Tuning a nanobody against a CHAD domain protein

The target is a CHAD domain-containing protein from the Pseudomonas syringae group: MQQRQGMLRGLRKTIEKRMDKQWSKLRVAIAEPGHDRHDLRLLIKRVRYAAEAYPELSHQPKNMQARLKAAQGELGDWHDHLQWLAQAAEQPDLAPCIAGWQIGIVRAERKAEASLKRLAKACF

The starting binder is a nanobody (VHH): EVQLVESGGGLVQAGGSLRLSCAASGSIVLFTRMGWYRQAPGKQRVVVASIWRSGITGYSNSVKGRFTISRDNAKNTVYLQMNSLKPEDTAVYYCWLYDFPKSNYWGQGTQVTVSS

The predicted pose of the binder on its target:
């Protein structure tokens, strides 16, 4: 009985350490000017998943989860525009879409940056 | 295939300025991000500055307020204006370009030497 409680406490501390490490990685990645934003989207997803799986171990404000979700969505939209423009470079029948998608990718970049600034300002 | 041609490196006294240029040519599918990395002797290559297609910039803390990155999308060219140079800025500066789907391209590098 007592050994089982000690093992559960040890597991909890291990999970908390991993979550803290992921948050630290996220903070550094947001601030790094050259960080791959595809990898950043995946890191945000991992941070969200951990917090959703262990909500009692996360003391993050609820607006932090919304900021993570928004940033992931905006980076996803940016990534989608890259894929559409890459397809249009190889398929001439998509040429009429290029002007709109070029406007869209600029907007997506600005929205993603704004979301990342709000996320960083929440003071992990 | 993408080629990056850097220019503007050299020797300068501390407090001086240099302007780096990097022109990209070849089969560029999507012109998204460009930037500059640097590698000091015996150290790892680290980011200096980056710039998005939209013009949004990012800087390492060591160069904020001293360096300015800009780009000319029509010429596929990125610039780095380096002011108030310090001996610690001495490095090989590499032009960097990200072209979708997952291609990172590097220039051959240009030496910047800042003497005290």

Residues are numbered sequentially along each chain, not by an antibody scheme. All structures and outcomes here are computed, and none is confirmed by experiment.

The starting design sits across a target loop and the helices beside it. In CDR1, L30 and T32 rest on target L82, while R33 hydrogen-bonds to the loop backbone at target P33 and H35. Framework V47 and CDR2's S50 also meet that loop. Further along CDR2, W52, S54 and I56 cover a helical face around target E109. From CDR3, F100 lies against target L82, Q83 and A86. Each trial alters the parent sequence, meaning the best design so far.

1. I56->Y changes a CDR2 isoleucine that rests against target R110 and E113. The predicted effect is affinity-reducing, and the parent sequence stays. The variant has no reliable pose, so we can only infer that the aromatic ring fits poorly here.

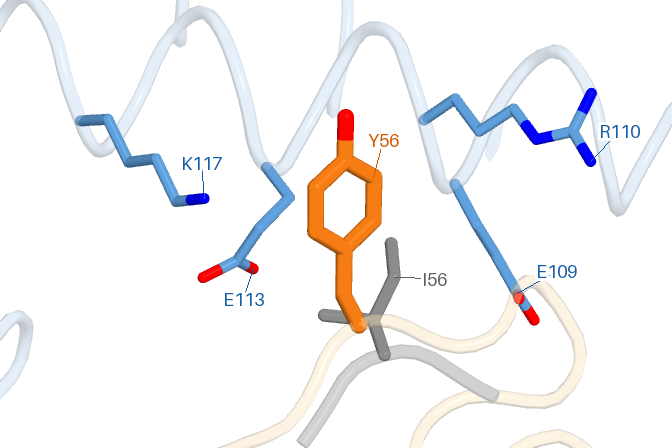
I56->Y near target E109, R110 and E113, with the old side chain gray, the new one orange and target residues blue. Each close-up shows one of several predicted models, with close polar atoms joined by dashes; a bond that most other predictions lack is treated as absent in the text.

2. G58->K + Y98->R alters a CDR2 glycine that grazes target P33 and a CDR3 tyrosine with no steady contact. Compared with the parent sequence, this binder shows a large predicted gain in affinity, and both substitutions carry forward. K58 forms a salt bridge with target E113, lies against P33 and hydrogen-bonds to the I30 backbone, despite nearing the positive R37. Binder R98 pairs with target D36. Both additions complement acidic residues, but this trial cannot divide the credit.

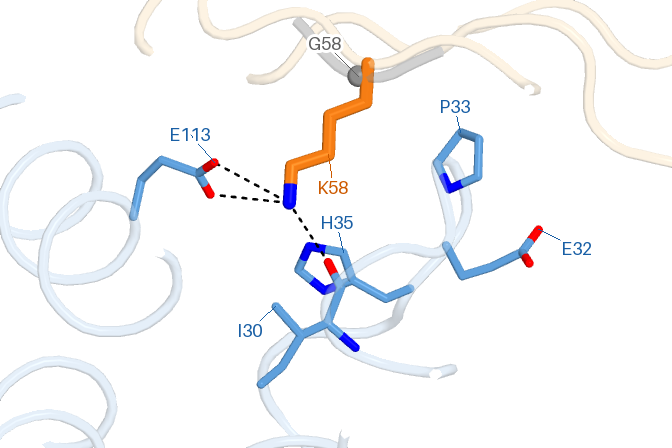
G58->K beside target I30, P33, H35 and E113.

3. R33->Q replaces the CDR1 arginine, which now hydrogen-bonds to the backbone of target G34 and H35. It renders the binder more potent in the prediction and joins the parent sequence. Q33 only brushes the loop, but binder W96 settles against target G34, and R98 trades its D36 salt bridge for a hydrogen bond to the G34 backbone. A smaller, neutral residue may leave these neighbors more room.

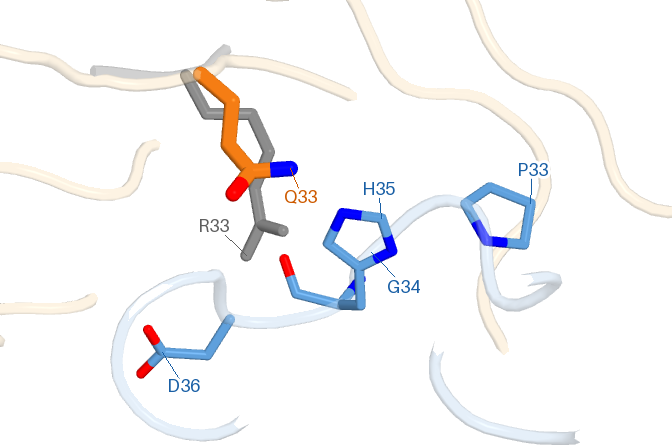
R33->Q beside target P33, G34, H35 and D36.

4. S54->R changes a CDR2 serine that sits against target E109 and hydrogen-bonds to it through both backbone and side chain. Per the model, it probably lowers affinity sharply, and it is dropped. No credible pose emerges. Arginine beside glutamate looks attractive, but a long side chain may not fit where serine approaches so closely.

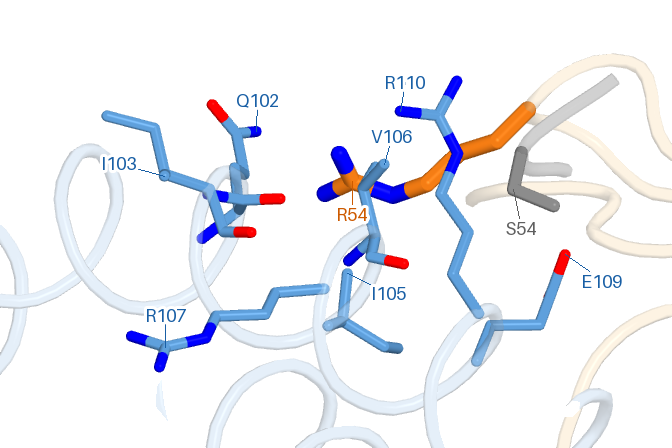
S54->R overlaid on the parent's pose, near target V106, E109 and R110.

5. I56->K + F100->R replaces the isoleucine against target R110 and E113 and the CDR3 phenylalanine against L82, Q83 and A86. Swapped into the parent sequence, the pair severely impairs predicted binding and is discarded. K56 still touches target E113, but binder K58 loses its salt bridge there, and R100 only skims target A86. Lost hydrophobic packing is a plausible cause, though either substitution could be responsible.

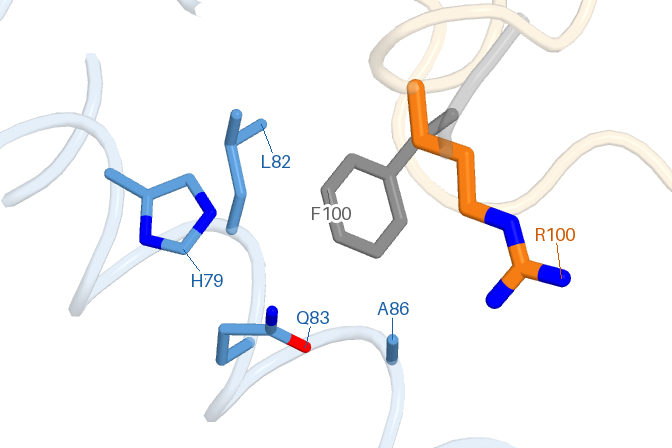
F100->R beside target H79, L82, Q83 and A86.

6. W52->G removes a CDR2 tryptophan lying against target H35, R37 and E109. The computed result is roughly affinity-neutral, so the parent sequence stands. G52 hardly reaches the target, while binder Q33 and S50 make new contacts with the loop. These may compensate, or the ring may contribute less than its size suggests.

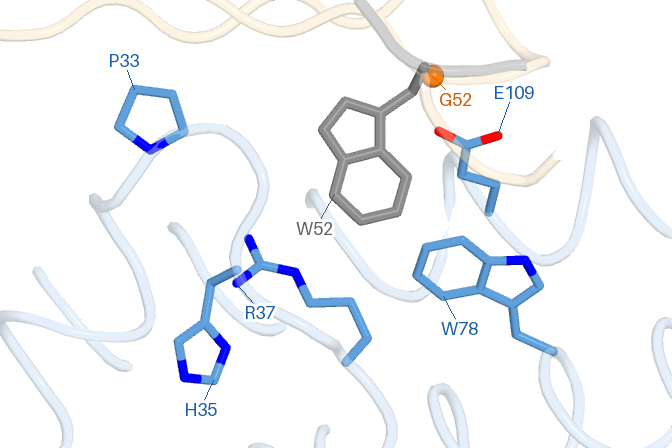
W52->G near target H35, R37, W78 and E109.

7. V29->L lengthens a CDR1 residue that has no steady contact with the target. Relative to the parent sequence, the binder shows a predicted gain in affinity, and L29 is kept. Leucine reaches target L85, so the extra length probably buys hydrophobic packing that valine cannot make.

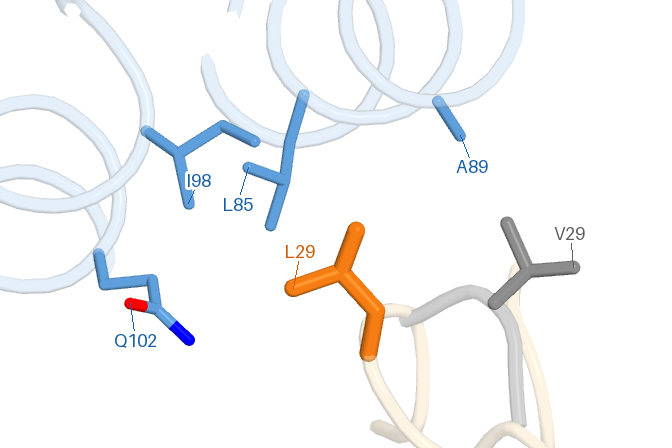
V29->L near target L85, A89 and I98, with the old binder overlaid on the new pose.

8. T32->W + I56->R changes the CDR1 threonine against target W78 and L82 and the isoleucine against E113. The pair renders the binder far less potent in the prediction and is set aside. There is no dependable pose to inspect. Both replacements are bulkier and could crowd the interface, but their effects cannot be separated.

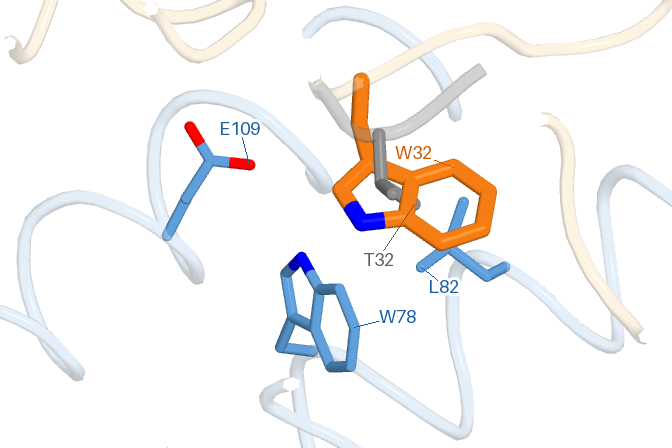
T32->W overlaid on the parent's pose, near target W78, L82 and E109.

9. S54->Y replaces the serine that touches target V106 and hydrogen-bonds to E109. The model suggests a steep fall in affinity, and the serine stays. The binder finds no convincing pose. Tyrosine keeps a hydroxyl but holds it at the far end of a ring, presumably too far out to do the same job.

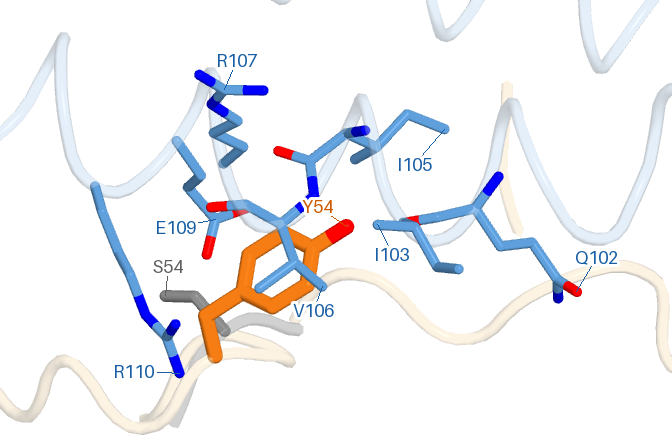
S54->Y overlaid on the parent's pose, near target I105, V106 and E109.

10. L29->M + K58->G changes the leucine on target L85 and removes the lysine that touches P33 and pairs with E113. In the parent sequence, the combination leaves predicted binding about the same and is not adopted. M29 reaches both target L85 and A89, while G58 gives up the salt bridge. Either that bridge matters little, or methionine's added packing offsets its loss.

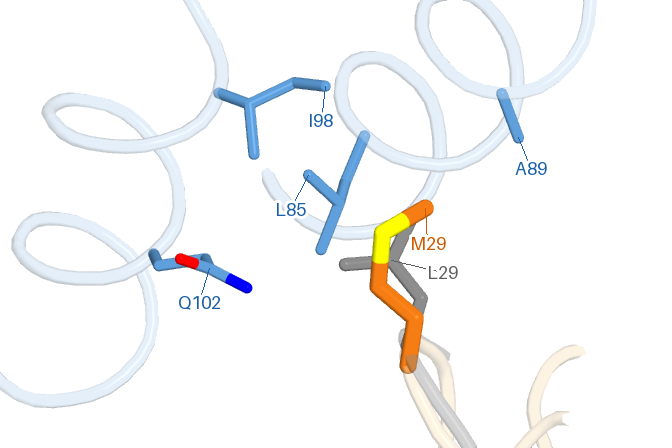
L29->M near target L85, A89, I98 and Q102.

11. R53->K + S54->I alters neighbors in CDR2. R53 lies along target I105 and V106, and both residues hydrogen-bond to E109. The pair is predicted to be strongly affinity-reducing and is not kept. No trustworthy pose results. The earlier trials at position 54 make isoleucine a suspect, but lysine's share is unknown.

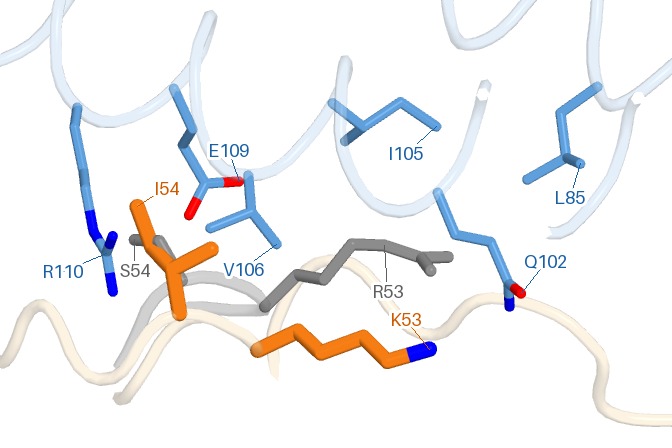
R53->K + S54->I overlaid on the parent's pose, near target I105, V106 and E109.

12. S54->W + Y59->M replaces the serine at target V106 and E109, along with a CDR2 tyrosine that just brushes target P33. Against the parent sequence, the binder shows a large computed loss of affinity, and both substitutions are dropped. Its placement is uncertain. Tryptophan's bulk could explain the loss, though Y59->M is not tested alone.

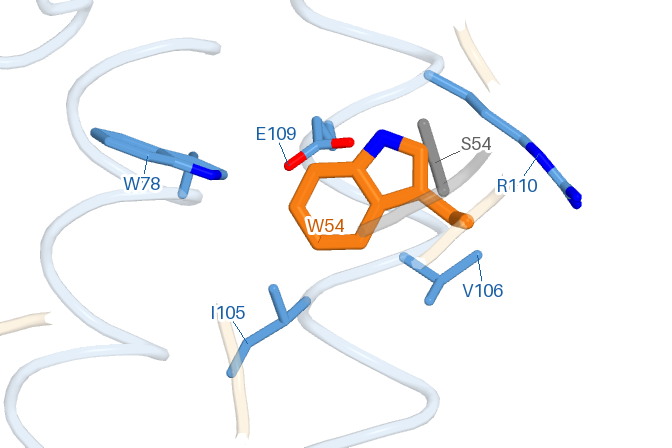
S54->W overlaid on the parent's pose, near target I105, V106, E109 and R110.

13. S54->H puts an imidazole ring in place of the hydroxyl that bonds to target E109. It renders the binder much less potent in the prediction, and the parent sequence is retained. The model cannot settle on a pose. Histidine can donate a hydrogen bond, so polarity alone seems insufficient without serine's compact shape.

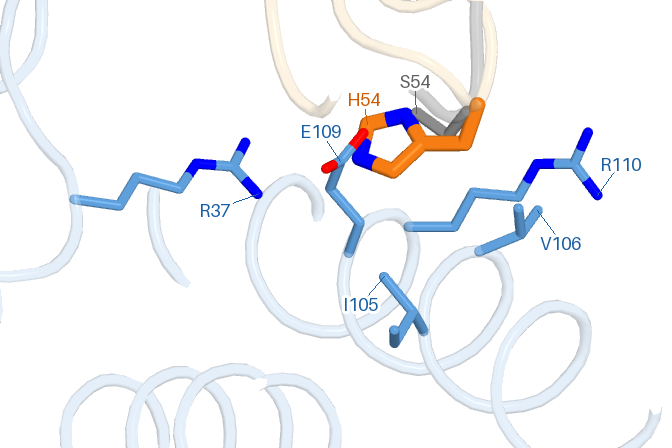
S54->H overlaid on the parent's pose, near target V106, E109 and R110.

14. P101->Y changes a CDR3 proline in marginal contact with target D36. Per the model, it probably does little to affinity, and the proline remains. Y101 only grazes target A86, and small contact gains and losses appear elsewhere. This position seems to lie at the edge of the interface.

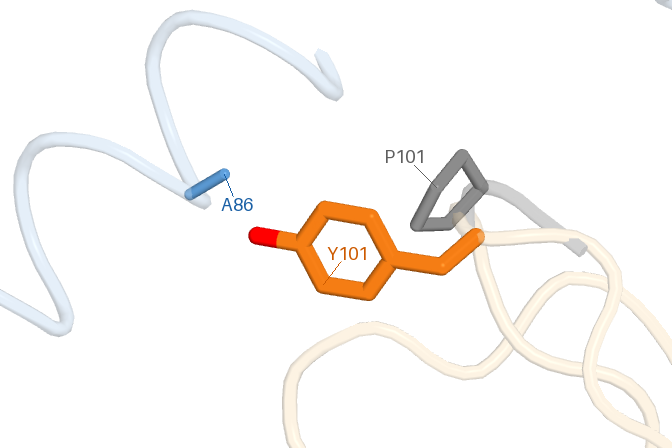
P101->Y near target A86.

15. R98->Y reverts the CDR3 arginine that rests on target D36 and hydrogen-bonds to the backbone of G34 and H35. Swapped into the parent sequence, it greatly impairs predicted binding, so R98 stays. Tyrosine still touches target D36 but loses those hydrogen bonds, and binder Q33 and R53 lose bonds too. This isolates one substitution from trial 2 and suggests that arginine's hold on the loop steadies the wider interface.

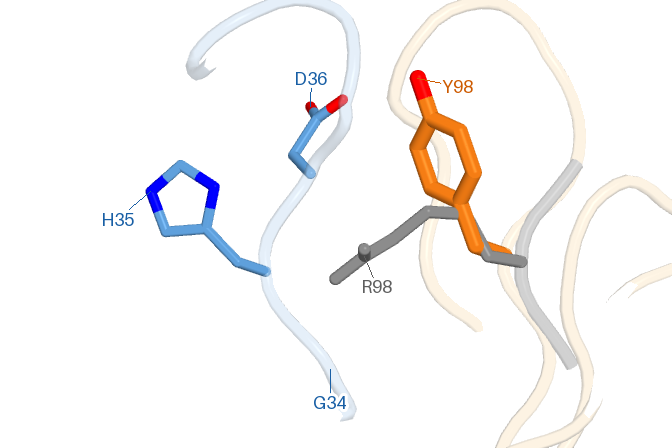
R98->Y beside target G34, H35 and D36.

16. R53->A trims the arginine that lies along target I105 and V106 and bonds to E109 through its backbone. The model marks it as affinity-reducing, and it is left out. Alanine makes only faint contact with target V106 and E109. Arginine's long hydrocarbon stem probably supplies useful packing against this helix.

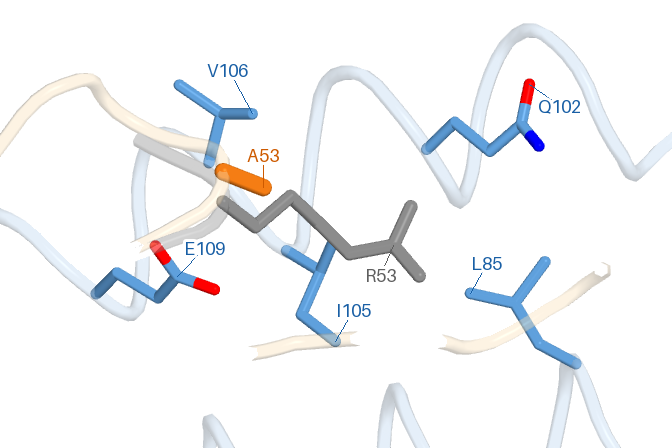
R53->A near target I105, V106 and E109.

17. I56->L exchanges the isoleucine on target E113 for its isomer. Compared with the parent sequence, the binder shows a predicted loss of affinity, and I56 is retained. Leucine still touches target E113, while binder K58 nears the like charge of target R37 and binder R53 leaves V106. Isoleucine's shape may help position its neighbors, but the contacts offer no firm explanation.

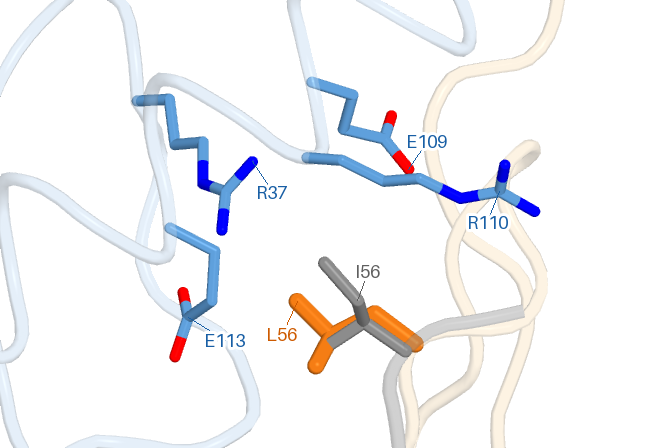
I56->L near target R37, E109, R110 and E113.

18. L29->T puts a short, polar residue in place of the leucine on target L85. It renders the binder less potent in the prediction and is not carried forward. Threonine makes no lasting contact, much like the original valine. Position 29 appears to need hydrophobic reach.

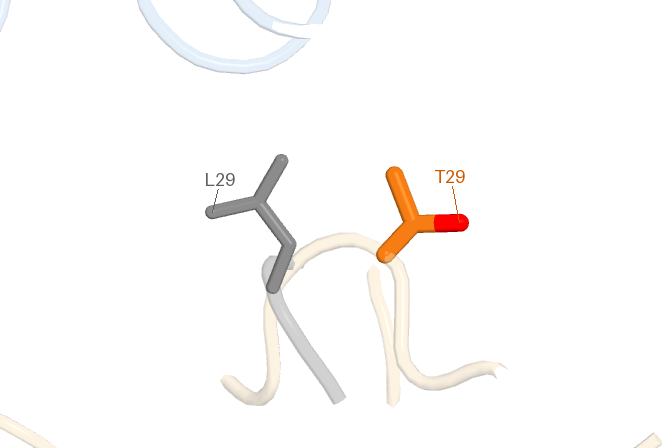
L29->T, with the old binder overlaid on the new pose and no target residue close enough to draw.

19. S54->V replaces the serine at target V106 and E109 with a small, branched, nonpolar residue. Per the model, it probably lowers affinity greatly, and the parent sequence holds. No reliable pose is found. Even this modest increase in size, with loss of the hydroxyl, seems more than the site accepts.

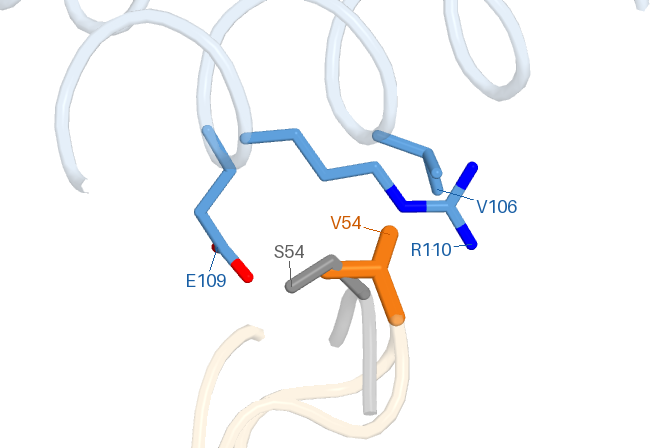
S54->V overlaid on the parent's pose, near target V106, E109 and R110.

The best design overall comes from trial 7 and carries V29->L + R33->Q + G58->K + Y98->R. Its interface is confidently modelled, and its predicted binding is far better than the start's.

Its sequence is: EVQLVESGGGLVQAGGSLRLSCAASGSILLFTQMGWYRQAPGKQRVVVASIWRSGITKYSNSVKGRFTISRDNAKNTVYLQMNSLKPEDTAVYYCWLRDFPKSNYWGQGTQVTVSS

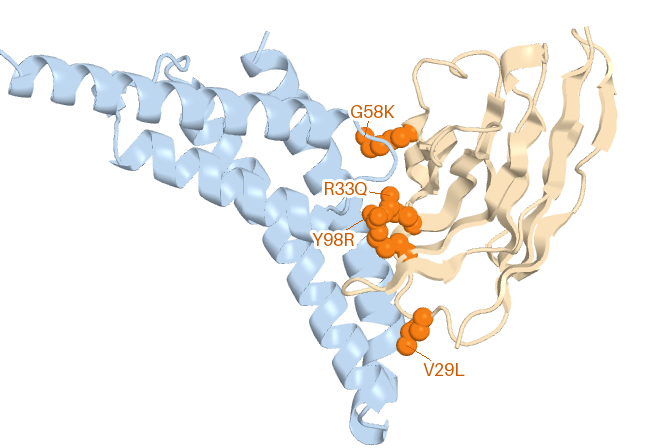
The final complex, with the target pale blue, the binder pale orange and the side chains that differ from the start as orange spheres.

At the target loop from P33 to D36, the predictions favor arginine at binder position 98, bonding to the backbone, with neutral glutamine nearby at 33. On the helix around target E109, they favor serine at binder position 54, a long side chain such as arginine at 53, and isoleucine at 56. Binder K58 pairs with target E113, though its separate value is unresolved.

Over target L85, the predictions favor a long hydrophobic residue at binder position 29: leucine, or possibly methionine. Binder T32 and F100 cover the adjoining surface around target L82 and are sensible to keep, although each is changed only in a pair. Binder positions 52 and 101 tolerate the substitutions tried.

The changes to avoid are anything larger than serine at binder position 54, tyrosine at 98, tyrosine or leucine at 56, and short side chains at 29 or 53. A nearby acid on the target is not enough reason to add a positive charge, since the side chain must also fit.